The target is an anti-anti-sigma factor from Betaproteobacteria.

Target sequence: MPVSEKTRDGGKVLCINGGMTIFEAVELREQLSAALTAAPERLAVDLSGVEEIDTAGTQLLIALKRQAAKEGKALEYCLHSAAVLGVIDLLNLAGALGDPVLVASAG

Starting binder sequence: MSRSEELREQIERVFEEIIEEAERQGVDVDEVKEIFYELYESSGDPEVILRLLKFQLDRLRRRRQ

The predicted pose of the binder on its target:
């Protein structure tokens, strides 16, 4: 499973590893939505392990932000991978995803 | 043809190509279509939508078996 959990600073972080592409999108959509619904007030999602992302994967990130707003929950993405940063730059989506950290280029 | 009509026709054409190519590569397209319908709803800008769809199609074509 490309989705796992880890603990950071006493809180849970959902990690996505591998591909966020049209091939994984249906399963990822279900997993991400369920994780957000289960979170009481907030969810952090670590994208540093994302090796490939396409439009379907990008839409999942956007959709999860919309779900968080509807449920009144805080959602944070850590955009550490070069693949994700490349898509954001190419598509000029930085504002849409809420770029909380510029640390992705620093590692 | 107006710019708005041109963009709509391109979006429809590129979307159909995405679905055809994804199905050829083994994707269950019925559920994938819902992800793209949500994309259309989330953006209001057809130029952004078209760029996103062209990016998707390019990725699929590069994976060609």
């Amino acid at each position: 499973m490309p989705v796992s959990e880890k603990t950071r600073d006493g809180g849970k972080v959902l990690c996505i590893n591998g591909g966020m592409t049209i091939f994984e999108a249906v399963e990822l959509r279900e997993q991400l939505s369920a994780a957000l619904t289960a979170a009481p007030e907030r969810l952090a999602v670590d994208l540093s392990g994302v090796e490939e992302i396409d439009t379907a994967g990008t839409q999942l990130l956007i959709a999860l932000k919309r779900q968080a707003a509807k449920e009144g929950k805080a959602l944070e993405y850590c955009l550490h991978s070069a693949a994700v940063l490349g898509v954001i730059d190419l598509l000029n989506l930085a504002g849409a995803l809420g770029d909380p950290v510029l640390v992705a280029s620093a590692g | 043809m107006s710019r708005s009509e041109e963009l709509r026709e391109q979006i429809e054409r590129v979307f159909e190509e995405i679905i055809e190519e994804a199905e050829r590569q083994g994707v269950d397209v019925d559920e994938v279509k819902e992800i793209f319908y949500e994309l259309y709803e989330s953006s209001g800008d057809p130029e952004v939508i078209l760029r996103l769809l062209k990016f998707q199609l390019d990725r699929l074509r590069r994976r060609r078996q």

Every structure and outcome below reflects a computational prediction of the interface rather than a laboratory measurement.

Together, Phe36Leu, Arg51Ala and Leu52Asn severely compromise predicted affinity relative to the starting design, the initial reference. Binder Phe36, in helix 2, rests against target Ile22, Thr55 and Ala56, whereas the smaller leucine finds no stable partner. In helix 3, Asn52 keeps the contacts with target Thr55 and Leu91 but puts a polar amide beside that leucine, and position 51 is peripheral before and after. Binder Ile35 also loses target Ala25, Arg29 and Leu60, suggesting looser hydrophobic packing along helix 2.

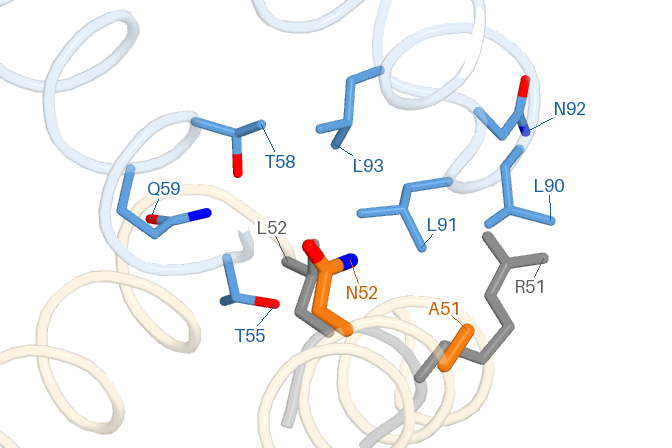
Leu52Asn and Arg51Ala near target Thr55, Leu90 and Leu91, with old side chains in gray, new ones in orange and target residues in blue. The close-ups each come from a single predicted structure, whose polar contacts are dashed; the text follows the consensus of the predictions, so the two can differ.

If Val27Ile, Glu38Asn and Phe55Thr were made, binding would probably be much weaker. No reliable complex is predicted, so only the old contacts offer clues. Binder Val27, in a loop, touches target Phe23, and binder Glu38 forms a salt bridge with target Arg29 that neutral asparagine cannot make. Binder Phe55 covers target Asp54, Val87 and Leu90, a span threonine is probably too small to fill.

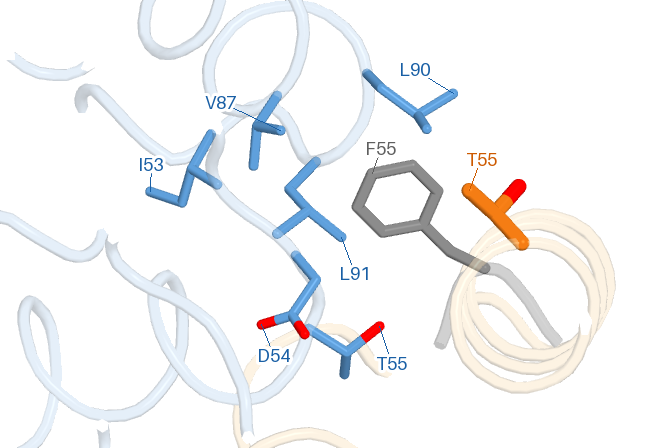
Phe55Thr with target Asp54, Val87 and Leu90.

For Phe36Leu, Leu52Ala and Phe55Met, predicted affinity falls far below the reference. Binder Met55 keeps the partners of the phenylalanine, but Leu36 again disengages, and Ala52 stops packing against target Thr55 while retaining the backbone hydrogen bond. Binder Ile35 loses target Ala25 and Arg29. New contacts elsewhere, including a salt bridge from binder Glu31 to target Arg29, apparently cannot offset the reduced nonpolar bulk.

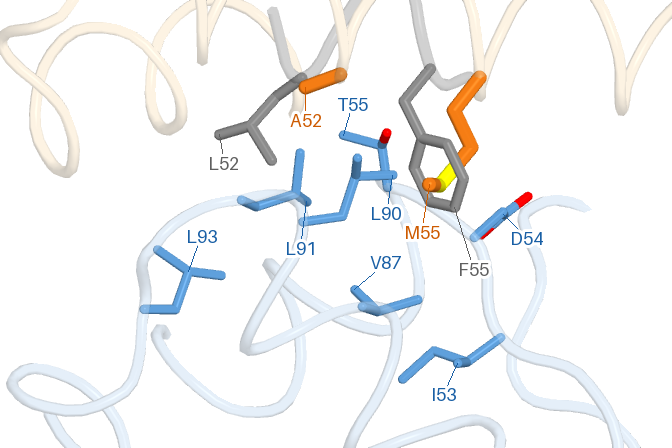
Phe55Met and Leu52Ala with target Thr55, Val87, Leu90 and Leu91.

With Leu52Thr, Gln56His and Arg63Tyr, expected affinity is greatly diminished, and the binder has no dependable placement. In the reference, binder Gln56 hydrogen bonds to target Asp54 and to the backbone of target Thr55 and Ala56, an arrangement a rigid imidazole may not reproduce. Tyrosine also cannot preserve the salt bridge from binder Arg63 to target Glu52, and threonine offers target Leu91 less nonpolar surface. Any of these could contribute.

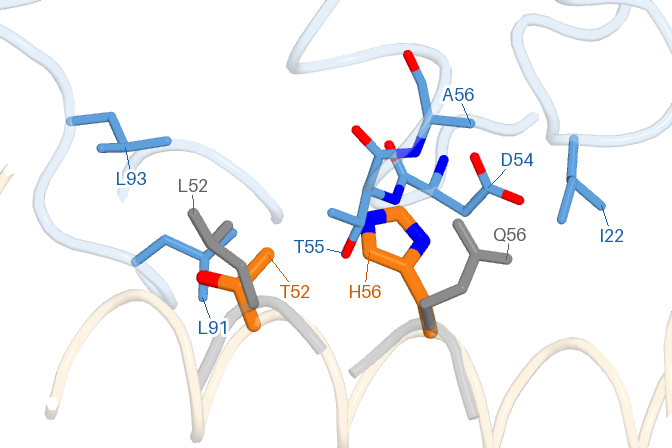
Gln56His and Leu52Thr, overlaid on the reference pose, with target Asp54, Thr55, Ala56 and Leu91.

The pairing of Arg51Pro and Leu60Phe gives a predicted loss in complex formation. Binder Phe60 meets target Ile22 and Phe23 just as leucine does, and Pro51 reaches target Ala94, but binder Ile35 leaves target Ala25, Arg29 and Leu60. The larger ring may shift the binder, or proline may distort helix 3.

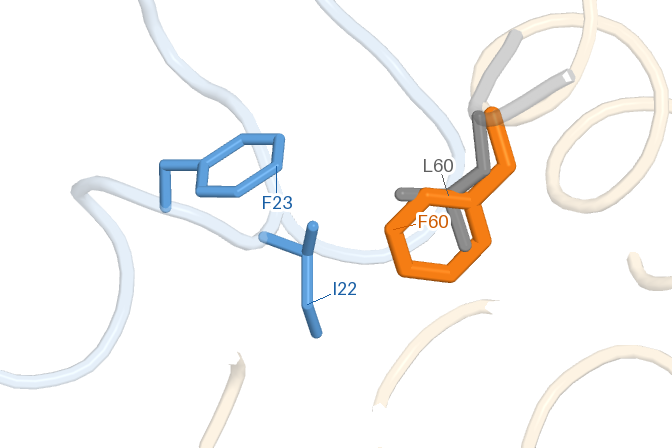
Leu60Phe with target Ile22 and Phe23.

Glu38Asp and Leu53Ser jointly lower modelled affinity. The shorter binder Asp38 trades the salt bridge with target Arg29 for a hydrogen bond to target Gln59, and Ser53 gives up a marginal contact with target Thr55. Binder Glu31 and Glu34 take over the arginine, yet binder Ile35 and Phe36 lose some of their packing. Replacement salt bridges seem insufficient here.

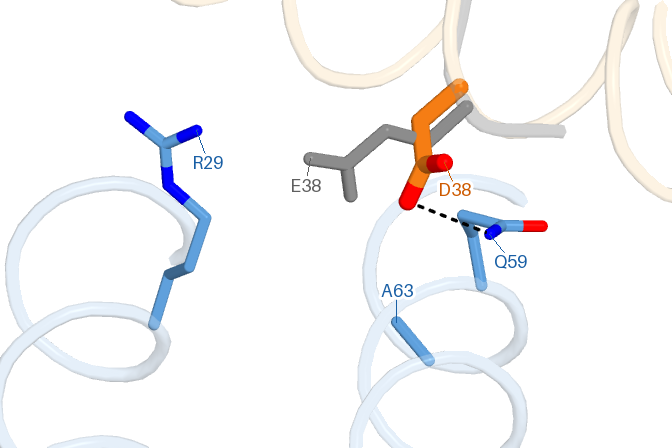
Glu38Asp with target Arg29, Gln59 and Ala63.

Were Tyr37Asp, Ser42Asp and Gln56Asn introduced, binding would probably be badly compromised, as no convincing bound arrangement emerges. Binder Tyr37 has no regular partner in the reference, while Ser42 hydrogen bonds to target Gln59. Asparagine keeps the amide of binder Gln56 but is one methylene shorter and may fall short of the backbone of target Thr55 and Ala56. The separate effects are unresolved.

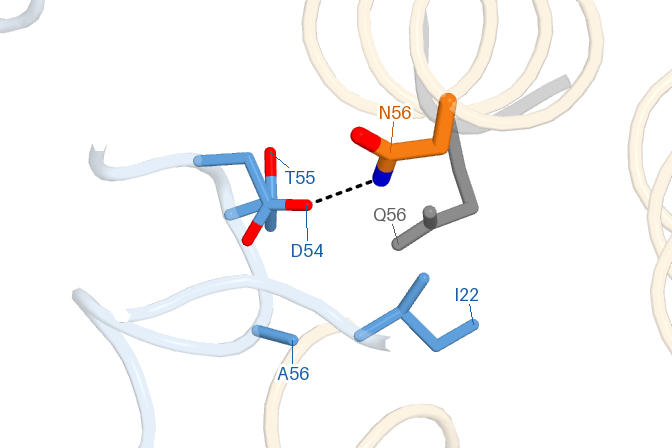
Gln56Asn with target Ile22, Asp54, Thr55 and Ala56.

For Ser42Asp with Arg64Ala, predicted affinity is improved. Binder Asp42, late in helix 2, retains the hydrogen bond to target Gln59, adds packing against target Ile62 and Arg66, and forms a salt bridge with that arginine. Position 64 has no lasting target contact either way, and binder Gln56 loses a backbone hydrogen bond to target Thr55. The new charge pair is the likeliest explanation, although it is not tested alone. Both substitutions are carried forward in the new reference.

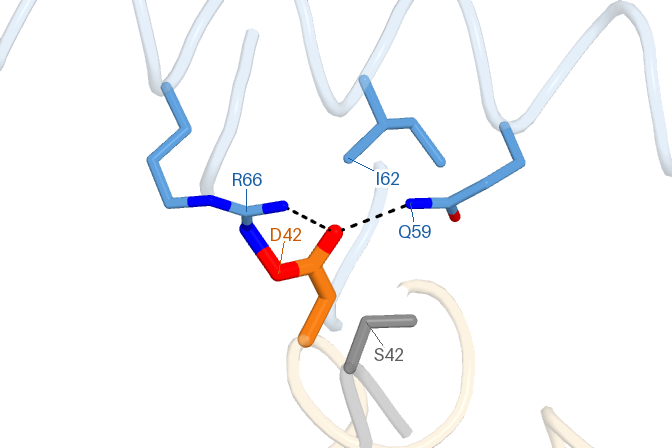
Ser42Asp with target Gln59, Ile62 and Arg66.

With Leu39Val and Arg59Met, modelled affinity drops sharply from the new reference. Binder Met59 lies against target Glu52 and Asp54 but forfeits the arginine's salt bridge to the former. Binder Val39 still touches target Gln59, while binder Ile35 loses target Arg29 and Leu60, and binder Phe36 exchanges target Ile22 for Thr55. A shorter, β-branched residue may change how helix 2 sits, and the lost charge could also contribute.

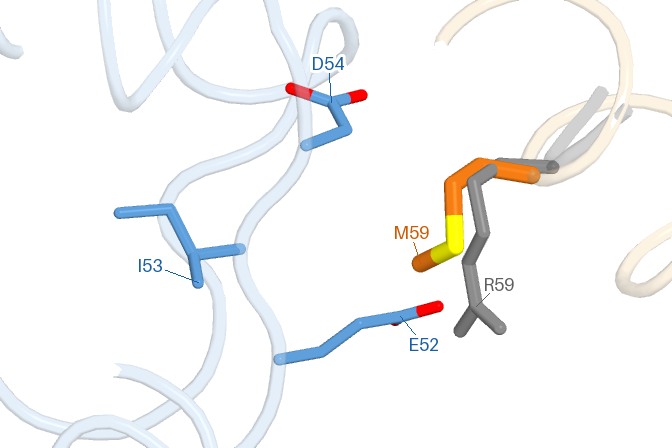
Arg59Met with target Glu52, Ile53 and Asp54.

The combination of Val27Leu, Asp45Tyr and Phe55Met brings a large predicted loss, leaving the complex without a credible structure. Binder Val27 normally meets target Phe23, and Asp45 is a loop residue without a consistent target partner. Methionine at binder position 55 reached target Val87 and Leu90 in an earlier variant, so the loop substitutions may share responsibility.

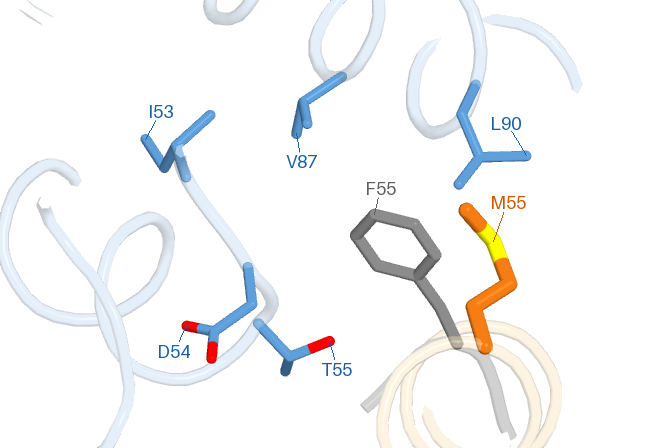
Phe55Met, overlaid on the reference pose, with target Asp54, Val87 and Leu90.

Val27Trp and Leu52Phe strongly reduce expected affinity, and the binder's position cannot be assigned with confidence. Both put aromatic rings where aliphatic side chains already fit, binder Val27 against target Phe23 and binder Leu52 against target Thr55 and Leu91. Crowding at either site is plausible.

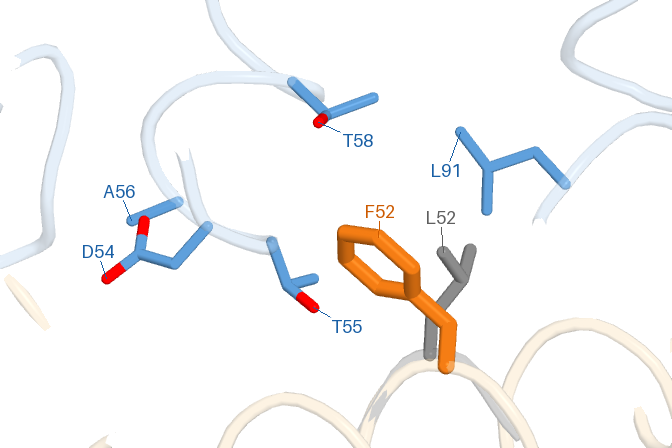
Leu52Phe, overlaid on the reference pose, with target Thr55, Thr58 and Leu91.

If Glu31Asp and Leu52Met were made, binding would probably weaken. Binder Asp31 still touches target Val26, and Met52 keeps the leucine's contacts with target Thr55 and Leu91. The differences lie along helix 2, where binder Ile35 gains target Ala56 but loses target Arg29 and Leu60, and binder Phe36 moves from target Ile22 to Thr55. The substituted residues' own contacts do not explain this shift.

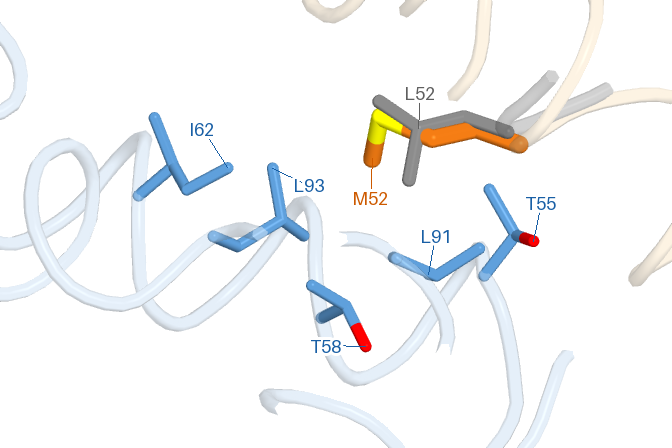
Leu52Met with target Thr55, Thr58, Leu91 and Leu93.

For Ser43Val, Leu52Met and Arg59Met, predicted affinity rises above the reference. Binder Val43 brushes target Leu97, where serine has no steady partner. Met52 preserves its position's contacts, and Met59 again replaces the salt bridge to target Glu52 with packing. Binder Ile35 adds target Ala56 without losing anything, and binder Gln56 gains a hydrogen bond to the backbone of target Thr55. Each methionine has appeared in a weaker variant, so their value may depend on context, perhaps on helix 2 staying seated. No single substitution can be credited, and all three enter the reference.

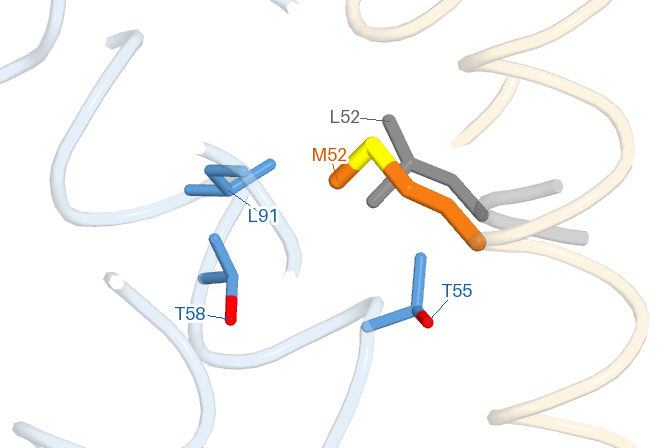
Leu52Met with target Thr55, Thr58 and Leu91.

With Glu34Tyr and Phe36Tyr, expected affinity is diminished. Binder Tyr34 leans on target Arg29, which the glutamate only grazes, but Tyr36 loses the phenylalanine's contact with target Ile22. Binder Ile35 also parts from target Ala25, Arg29 and Leu60. The added hydroxyl at position 36 may suit this nonpolar site poorly, and the new ring at 34 may compete with Ile35 for the arginine.

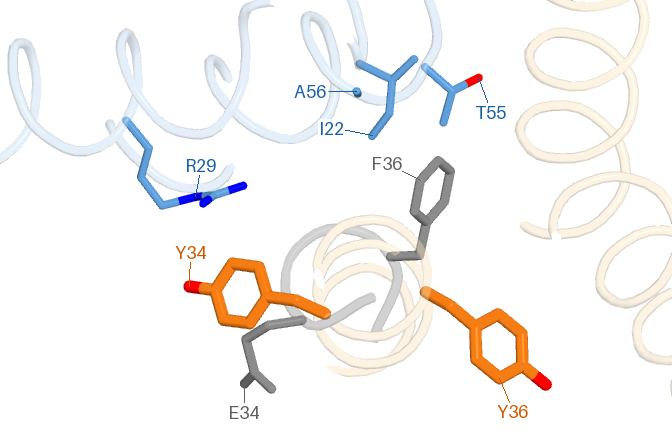
Phe36Tyr and Glu34Tyr with target Ile22, Arg29, Thr55 and Ala56.

Glu9Arg, Glu31Asp and Lys33Arg result in a predicted loss of binding. Binder positions 9 and 33 remain without stable target contacts, and Asp31 keeps target Val26. Binder Glu34 gains a salt bridge with target Arg29, while binder Ile35 loses that arginine along with target Ala25 and Leu60. Both variants containing Asp31 disturb Ile35, which hints that the shorter acid is unfavorable, though neither isolates it.

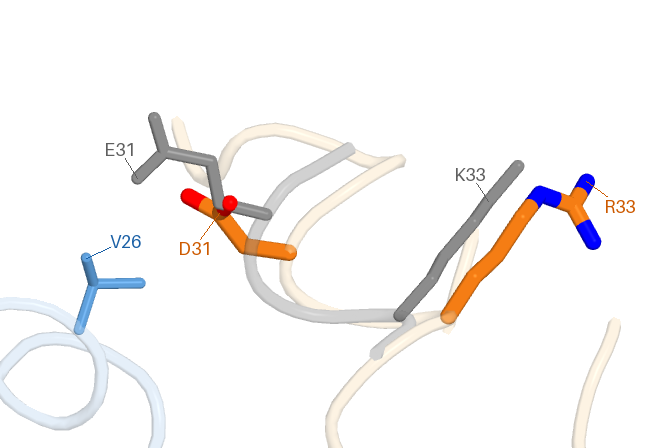
Glu31Asp and Lys33Arg with target Val26.

Glu31Thr and Ile35Trp greatly compromise modelled affinity. Binder Thr31 maintains contact with target Val26. Binder Ile35 nestles among target Ala25, Arg29, Ala56, Gln59 and Leu60, whereas tryptophan reaches only target Thr55, Ala56 and Gln59. Binder Phe36 and Gln56 both lose target Ile22. The indole appears too large for the recess and may wedge the surfaces apart.

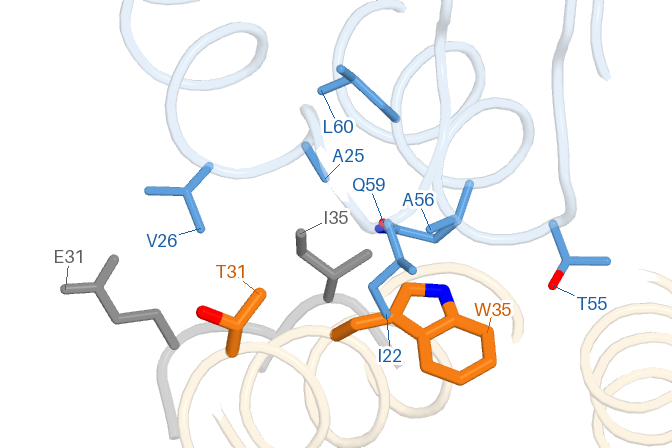
Ile35Trp and Glu31Thr with target Ile22, Ala25, Val26, Ala56, Gln59 and Leu60.

If Asp30Ala, Tyr37Asp and Leu39Val were introduced, binding would probably decline. Binder positions 30 and 37 engage the target neither before nor after, and Val39 retains target Gln59. As in the earlier Leu39Val variant, binder Ile35 loses target Arg29 and Leu60, and binder Phe36 loses target Ile22. The recurrence suggests that leucine helps position its neighbors in helix 2.

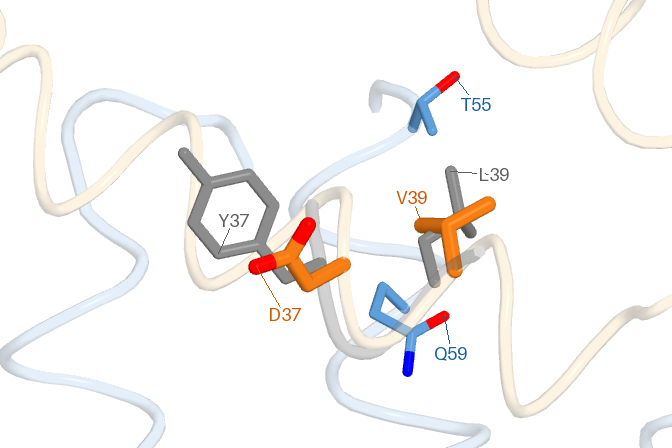
Leu39Val and Tyr37Asp with target Thr55 and Gln59.

For Ala22His, Val32Ile and Phe55Tyr, predicted affinity is far lower. Binder His22, in helix 1, contacts target Ile22 more fully than alanine does, and binder Ile32 keeps the valine's contact with the same residue. Binder Tyr55 retains target Asp54 but loses target Val87 and Leu90, and binder Ile35 loses target Ala25, Arg29 and Leu60. A hydroxyl facing a hydrophobic patch and extra bulk around target Ile22 are both plausible causes.

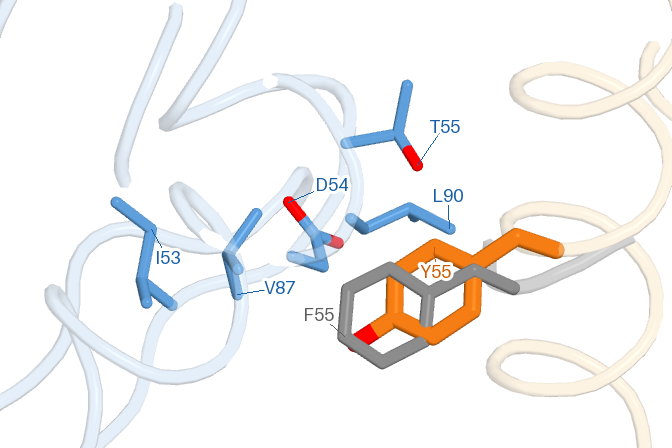
Phe55Tyr with target Asp54, Val87 and Leu90.

The best design overall carries Ser42Asp, Ser43Val, Leu52Met, Arg59Met and Arg64Ala. It is predicted to bind better than the starting design, and its interface is modelled with confidence.

Final binder sequence: MSRSEELREQIERVFEEIIEEAERQGVDVDEVKEIFYELYEDVGDPEVILRMLKFQLDMLRRRAQ

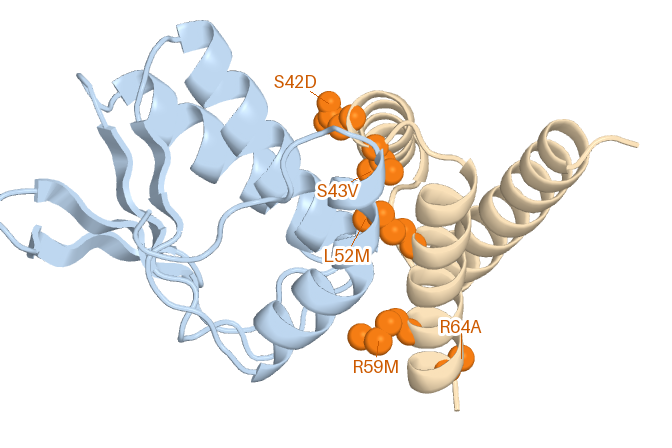
The whole final complex, with the target in pale blue, the binder in pale orange and side chains that differ from the start as orange spheres.

On helix 2, the predictions favor a compact hydrophobic residue at binder position 35, where isoleucine fits among target Ala25, Arg29, Ala56, Gln59 and Leu60. Every weaker variant with an interpretable complex loses the contact between this position and target Arg29. Binder Phe36 against target Ile22 and binder Leu39 against target Gln59 appear to support that fit. Acidic side chains suit the nearby arginines, with binder Glu38 pairing with target Arg29 and Arg66, and binder Asp42 with target Arg66.

On helix 3, the favored choices are a flexible aliphatic residue such as methionine or leucine at 52 against target Thr55 and Leu91, phenylalanine at 55 over target Val87 and Leu90, and glutamine at 56 to hydrogen bond with target Asp54 and the adjoining backbone. Binder position 59 can accommodate methionine, so its salt bridge seems dispensable in the right context. Binder Val27, Val32 and Leu60 supply modestly sized nonpolar cover for target Ile22 and Phe23.

Because the substitutions come in groups, the cautions are inferences. The predictions disfavor added bulk at binder positions 27, 35 and 60, an aromatic ring or a small or polar residue at 52, hydroxyl groups on the rings at 36 and 55, and shorter side chains at 31, 36, 38, 39 and 56. They also disfavor gaining peripheral contacts at the cost of the packing around binder Ile35.